Designing a minibinder against bacterial inorganic pyrophosphatase

The target is a bacterial inorganic pyrophosphatase, with this sequence: MNFEKISAGKKSPEVVNALVEIPKGSQNKYEFDKELGVIRLDRAFYSAVYSPLDYGFIPQTLSEDGDPLDILVMGNEPLVPGCLVEARPVGLLKMIDSGEPDSKVLAVQEKNPRFATIKDLEDIEKFSPHLLEEIGHYFETYKHLQGKEVKVAGWENKSAAEKEILASQERYQQDHKN

We start from this 72-residue minibinder: GILAAFIKALRKNKKLPPLSETYKFLRAAKRELKENERRGDDSEETKELRALYRAIFKLARILFEEMLAARQ

In silico complex, binder last:
């Protein structure tokens, strides 16, 4: 599988492509291995926690640390690892992971009628009031038994998520336009 | 590798390499730091790499923001 030919999406940043690595409910940390062209199991989580949403990345993006920009996609049934899904960003999680800033886009499945009225972060809070706390708690705890500290700094709205997506696409273009 | 080449270029030119090479350094350094932590490696070499990673991360952020502002 060559995910480098998959764009961030024709309607980016309003609708983006997400490549799922860790399905909703998984205790396994899957990741794409670019050289081997397969999905590998990195390891199982140390903690008795499970991914609250389908988790992956937006192709053809680079976050500030040089990895692709991470995305959490709200759905119902777990997606399979390697699934490409169209996602509508609605928020941005800000956190400090081992002393370094880290951001993750929160989105909903674009083609899921159950989420048609979810347009921005406040709609998530109305639809599922506990979800943002659950996501934050998951990231603060899933590395705890590895002796690592993650602190949630807060949530920002759809506009902040779209801005970060565009910046991450620009970083990717700088990295690949030589 | 990538880390040694980046450090050599930084010392030779006394300025941050192009953003593309800087991001490659950040990715490689982050990967090595994660592996060192997995092994329990807390050597002075690892501590020095972490400090360099953090410094270059901050500088890259500033330069990227300046690049975006100049293009508007």
């Amino acid at each position: 599988m060559n995910f480098e030919k998959i764009s961030a999406g024709k309607k980016s940043p309003e609708v983006v492509n997400a490549l799922v690595e860790i399905p909703k409910g998984s205790q396994n940390k899957y990741e794409f291995d670019k050289e081997l062209g397969v999905i590998r199991l990195d390891r199982a989580f140390y903690s008795a926690v499970y991914s609250p949403l389908d988790y992956g990345f937006i192709p053809q993006t680079l976050s500030e640390d040089g990895d692709p920009l991470d995305i959490l996609v709200m759905g119902n049934e777990p997606l399979v690892p390697g699934c490409l899904v169209e996602a509508r960003p609605v928020g941005l999680l800000k956190m400090i992971d081992s002393g370094e800033p880290d951001s993750k886009v929160l989105a909903v499945q674009e083609k899921n009628p159950r989420f048609a009225t979810i347009k921005d972060l406040e709609d998530i809070e109305k639809f599922s009031p506990h979800l943002l706390e659950e996501i934050g708690h998951y990231f603060e705890t899933y590395k705890h038994l590895q002796g690592k500290e993650v602190k949630v700094a807060g949530w920002e709205n759809k506009s902040a998520a779209e801005k970060e997506i565009l910046a991450s696409q620009e970083r990717y273009q700088q990295d690949h336009k030589n | 590798g990538i880390l040694a080449a980046f450090i050599k270029a930084l010392r030779k030119n006394k300025k941050l390499p192009p953003l593309s090479e800087t991001y490659k350094f950040l990715r490689a350094a982050k990967r090595e730091l994660k592996e060192n932590e997995r092994r329990g490696d807390d050597s002075e070499e690892t501590k020095e790499l972490r400090a360099l990673y953090r410094a270059i991360f901050k500088l890259a952020r500033i330069l990227f923001e300046e690049m975006l502002a100049a293009r508007q």

Nothing here is measured in a laboratory: every structure and every effect on binding is a computational prediction.

We begin with F64E, which is predicted to be harmful. The binder's F64, on helix 3, rests against A167, E170 and R171 in a target helix, and with glutamate there the complex cannot be modelled reliably. The ring probably covers the alanine and the nonpolar stems of the two charged residues, whereas glutamate offers less surface and brings a negative charge toward E170. The starting sequence remains our working design.

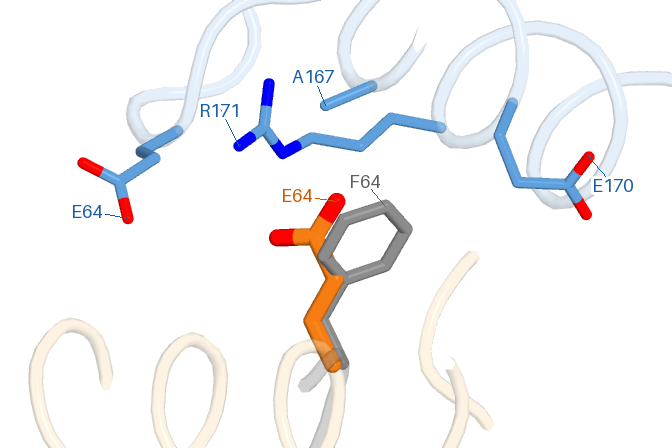
F64E, laid onto the earlier pose near target A167, E170 and R171, with the old side chain gray, the new one orange and target residues blue. Here and below, any dashes link polar atoms that lie close in one sampled model; the text follows the consensus of the predictions, so the two can differ.

The next step, S20A+R38Y+F64S, is also predicted to be harmful. On the binder's helix 2, S20 hydrogen-bonds to target N178, and R38 lies against target R43 despite their shared charge. Alanine cannot make that side-chain bond, tyrosine removes the charge, and serine is too small to replace the ring at 64. No dependable pose emerges, and we cannot divide the blame.

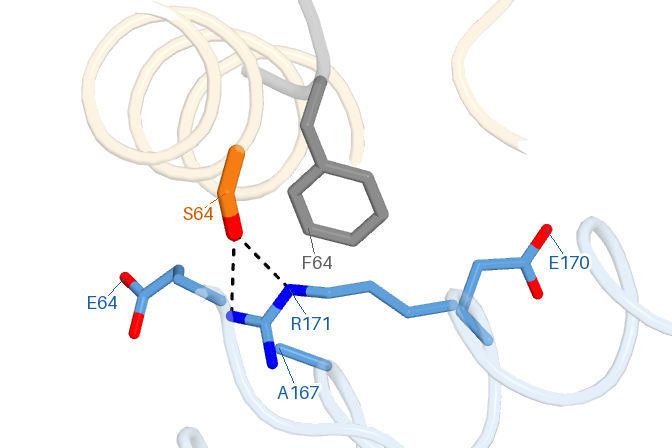
F64S, shown with target E64, A167, E170 and R171.

For R27T+R61H+R71Y, the prediction is again harmful. The binder's R27, on helix 2, touches G66 in a target loop, while R61 and R71, on helix 3, form salt bridges with target E64 and E170. The variant has no trustworthy placement. Giving up three long, positive side chains on such an acidic surface is a plausible cause, though none is tested separately.

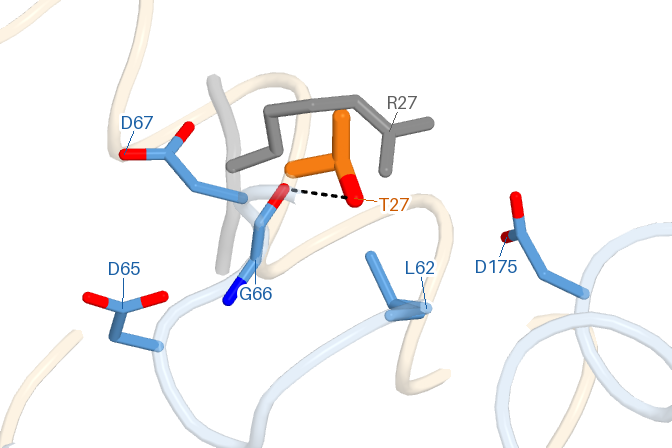
R27T, shown with target L62, D65, G66, D67 and D175.

K24E+K30P+F64D is predicted to be very harmful. The binder's K24 only grazes target D175, but K30 forms salt bridges with target D65 and D67. Proline removes that charge and is likely to distort the middle of helix 2, while the two new carboxylates risk repulsion from target D175 and E170. Any of these could explain why the pose becomes uncertain.

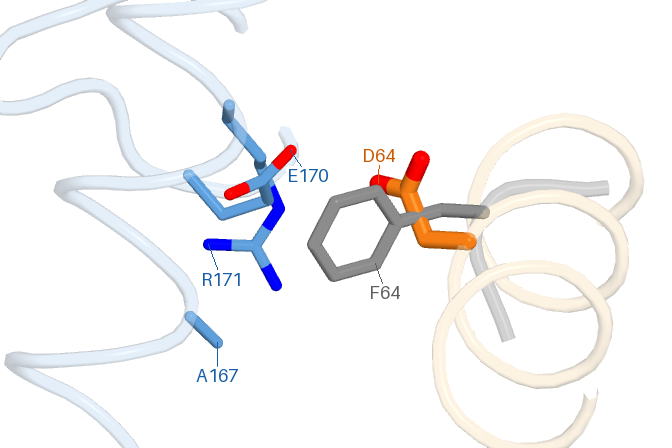
F64D, laid onto the earlier pose beside target A167, E170 and R171.

Now we try Y23F+F64N, and it is predicted to be harmful. The binder's Y23, on helix 2, leans on target R171, the same arginine that F64 touches. Phenylalanine keeps the ring at 23 and drops only the hydroxyl, while asparagine makes position 64 small and polar. The binder has no clear placement. Given the first step, I suspect the lost ring, but the hydroxyl may matter too.

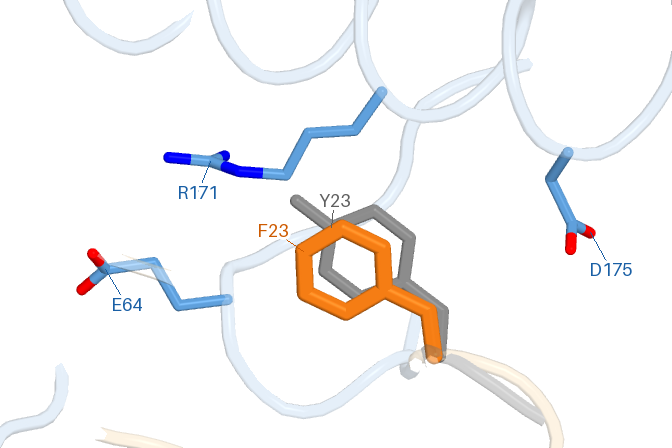
Y23F, overlaid on the earlier pose with target E64, R171 and D175.

K30I, on its own, is predicted to be very harmful. The binder's lysine lies along target D65 and pairs with both D65 and D67, and with isoleucine no convincing complex forms in the model. Because this is a single mutation, the cost belongs to this position. The likely reason is that a branched hydrocarbon leaves the aspartates without their positive partner.

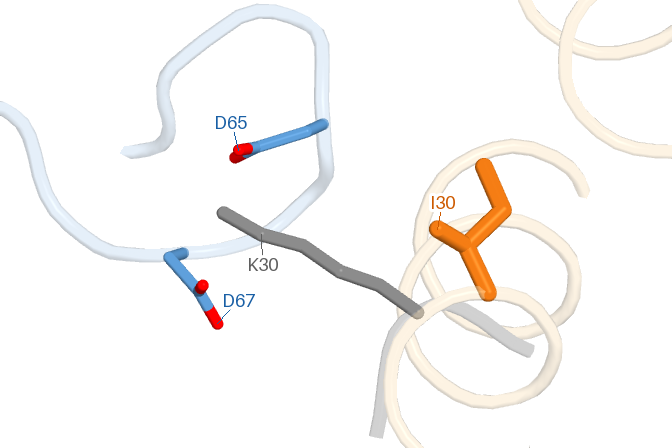
K30I, overlaid on the earlier pose next to target D65 and D67.

With F64M, the predicted effect is harmful. Methionine is nonpolar and fairly large, yet it yields no reliable pose to replace the one in which the binder's ring lies on target A167, E170 and R171. So hydrophobicity alone seems insufficient, and the patch may need a broad, rigid face. Our working design is still the starting sequence.

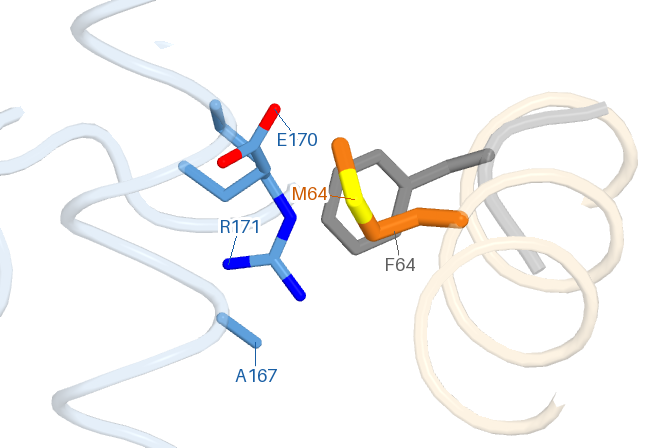
F64M, shown with target A167, E170 and R171.

S20P+R38M is predicted to be helpful, and it becomes the working design. The binder's position 20 trades its hydrogen bond to target N178 for contact with D175, and M38 still lies against target R43, now without a like charge. Elsewhere on helix 2, L26 settles onto target D65, and R27 gains a backbone-to-backbone hydrogen bond with D65 and a salt bridge with D67. Proline is often comfortable near the start of a helix, as here, and methionine may relieve repulsion, but we cannot credit either alone.

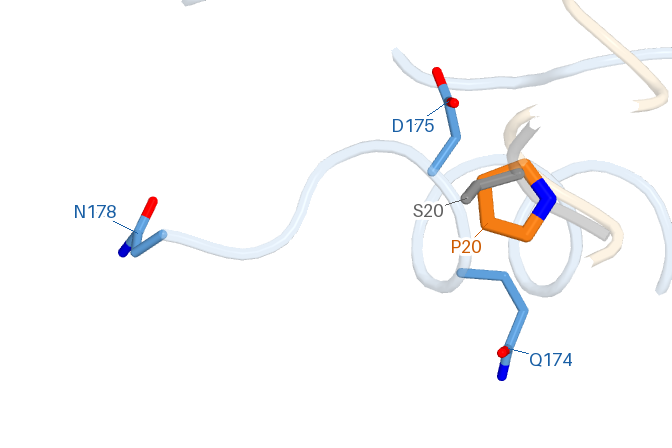
S20P, shown with target Q174, D175 and N178.

On this new background, R27E+E37D+R61Q is predicted to be very harmful, and the pose is no longer dependable. Glutamate reverses the charge that binder position 27 presents to target D67. Aspartate shortens the side chain with which E37 reaches target K148, and glutamine cannot keep R61's salt bridge to target E64. Each mutation threatens a charge pair, so the damage may be shared.

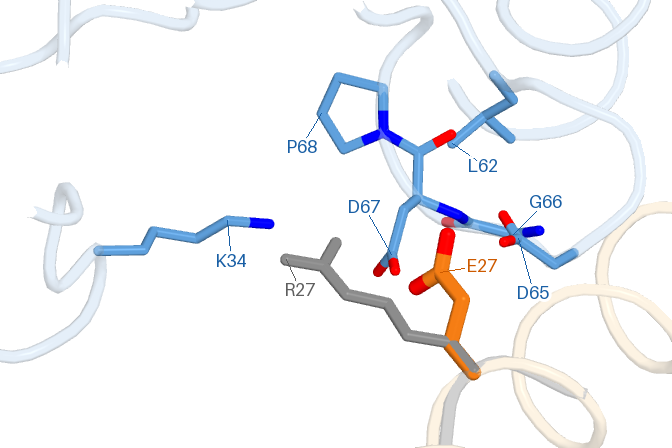
R27E, laid onto the earlier pose near target L62, D65, G66 and D67.

Y23P+K24V+F64L is likewise predicted to be very harmful. In the working design, the binder's Y23 touches target E64 and R171 and hydrogen-bonds to R171, while K24 hardly reaches D175. The mutations remove both aromatic rings around target R171 and put a proline, followed by a valine, into helix 2. Lost packing and a strained helix are both reasonable explanations for the absence of a settled pose.

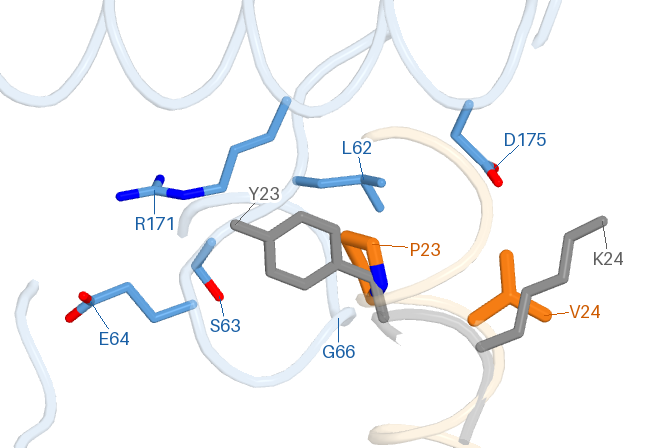
Y23P and K24V, overlaid on the earlier pose with target L62, E64, R171 and D175.

The prediction for P20S+R54K+F64R is very harmful as well. Serine undoes the binder's proline contact with target D175. R54, on helix 3, lies against target E100, forms a salt bridge with it and hydrogen-bonds to the backbone of S98, an arrangement that lysine may struggle to copy despite its charge. Arginine at 64 replaces the ring with a positive group near target R171. The complex cannot be placed with confidence, and the causes remain entangled.

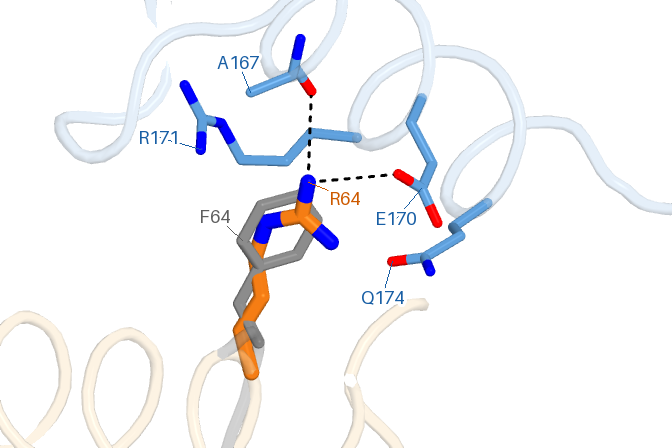
F64R, shown with target A167, E170, R171 and Q174.

Next comes M38R+M67Q, predicted to be harmful. Here we do have a pose to read. The binder's position 38 exchanges contact with target R43 for a salt bridge with D42, while position 67, on helix 3, goes from resting on target Q174 to only brushing it. The binder also loses L26's contact with target D65 and R27's salt bridge with D67. The new charge pair apparently does not make up for these losses, and we keep the working design.

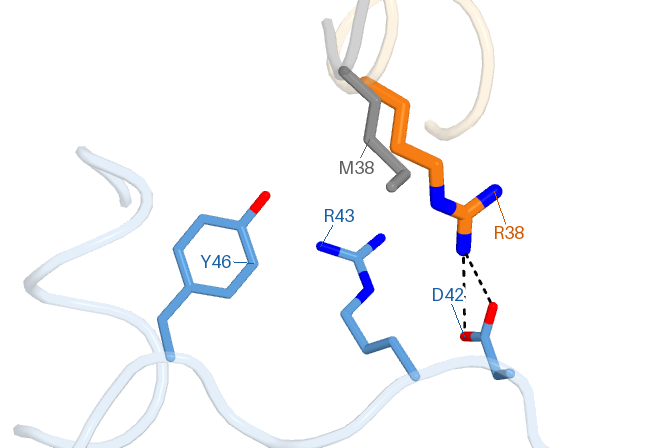
M38R, shown with target D42, R43 and Y46.

P20N+L26D+F57L is predicted to be very harmful, leaving no credible pose. The binder's P20 touches target D175, L26 touches D65, and F57, on helix 3, spans E64, D65 and P101. Aspartate at 26 would set one negative charge against another, which makes it a natural suspect. But the proline and the ring disappear in the same step, so that is only an inference.

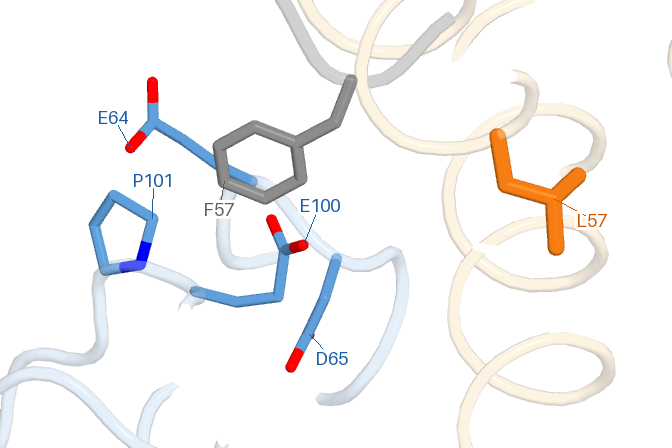
F57L, laid onto the earlier pose among target E64, D65, E100 and P101.

The single mutation R27W is predicted to be very harmful. The binder's arginine lies on target G66, pairs with D67 and makes a backbone hydrogen bond to D65, and with tryptophan the placement becomes unreliable. A bulky, neutral ring probably suits this acidic loop poorly. That reading also fits the steps containing threonine or glutamate here, since neither supplies a long, positive side chain.

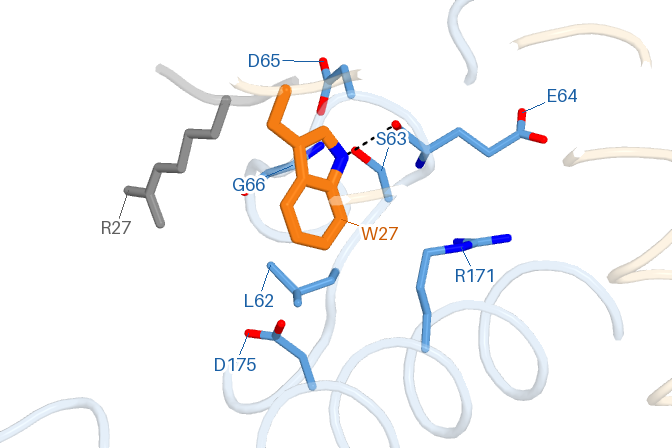
R27W, shown with target L62, E64, D65, G66 and D175.

K15G is predicted to be helpful, and we carry it forward. Position 15 is in a binder loop and has no lasting contact with the target before or after. Yet helix 2 shifts its contacts: L19 gains target Q174 and Y23 gains L62 and Q174, while P20 loses D175 and R27 loses its bonds to D65 and D67. Glycine may let the loop seat the helix differently, but the contacts alone do not explain the gain.

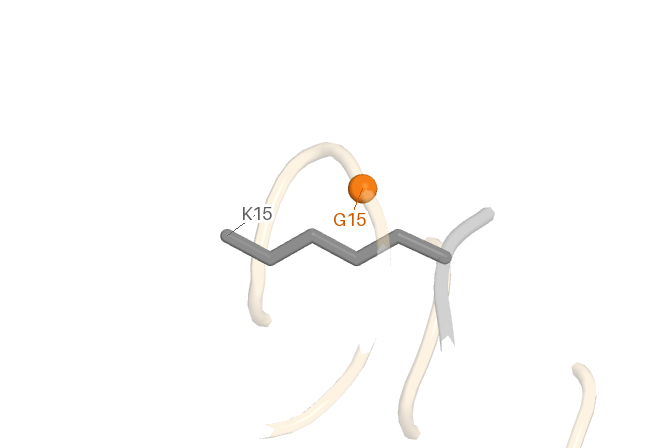
K15G, with no target residue close enough to be drawn.

We then try F57R, which is predicted to be helpful and joins the working design. The binder's phenylalanine lies on target E64, D65 and P101. Arginine still lies on E64 and D65, and it adds packing and a salt bridge with E100 and a hydrogen bond to the backbone of P101. The gain comes even though the binder's E37 stops packing against target K148 and Y53 leaves E100. Arginine seems to suit this spot because its stem provides contact while its tip answers the surrounding negative charge.

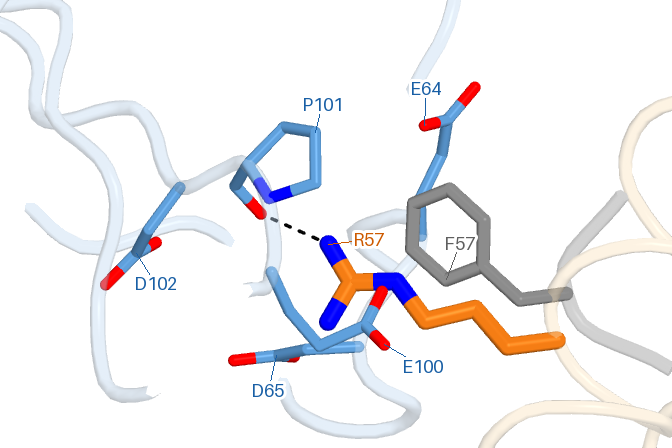
F57R, shown with target E64, D65, E100, P101 and D102.

K8E+F25L+M38R is predicted to be helpful, so we keep all three. Binder positions 8, on helix 1, and 25, on helix 2, have no persistent target contact in either form. M38 by now only skims target D42, whereas arginine forms a salt bridge with it and a backbone hydrogen bond to R43, although it sits near the positive R40. The binder's K34 also gains a salt bridge with target D67 and is no longer close to target K29. M38R was part of a harmful step earlier, so its value may depend on its companions and background, and no step isolates it.

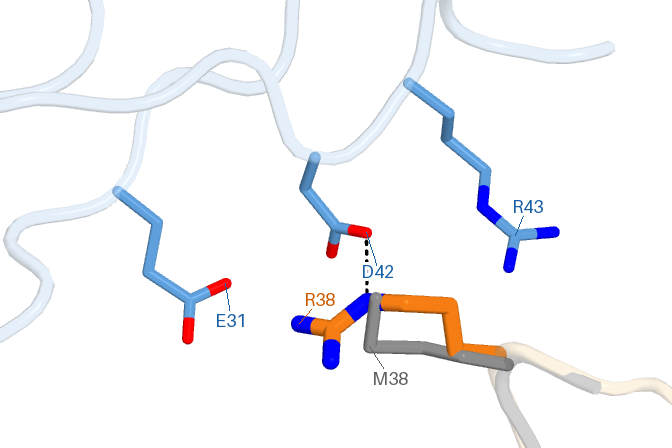
M38R, shown with target E31, D42 and R43.

That gives us the best design of the run: GILAAFIEALRKNKGLPPLPETYKLLRAAKRELKENERRGDDSEETKELRALYRAIRKLARILFEEMLAARQ

It carries K8E+K15G+S20P+F25L+F57R, with position 38 back at its original arginine. It is predicted to bind far better than the starting design, and its interface is modelled with confidence.

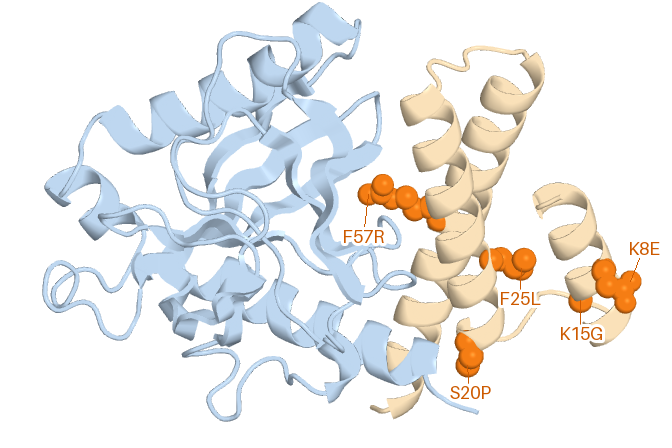
The final complex, with the target pale blue, the binder pale orange and the side chains that differ from the start as orange spheres.

So what does this target want? The predictions favor long, positive side chains along its acidic loops. The clearest cases are the binder's K30, at target D65 and D67; R27, which ends up on L62 and G66 with a salt bridge to D175; and R57, between E64, D65 and E100. With less direct evidence, they favor keeping the binder's other charge pairs: K34 with target E31 and D67, R38 with D42, R54 with E100, R61 with E64, R71 with E170 and, with the signs reversed, E37 with K148.

Against the target helix running through A167, E170, R171 and Q174, the predictions favor aromatic and nonpolar packing. The binder's F64 is the best-supported example, since every variant that replaces it fares worse, and Y23, L19, P20 and M67 extend that surface. Away from the interface, they favor glycine at 15.

What the predictions suggest avoiding is replacing the ring at 64, stripping the charge from 27 or 30, pointing acids at the target's acidic loops, and placing proline deeper into helix 2 than position 20. The last two cautions are less certain, because they rest on steps that combine several mutations.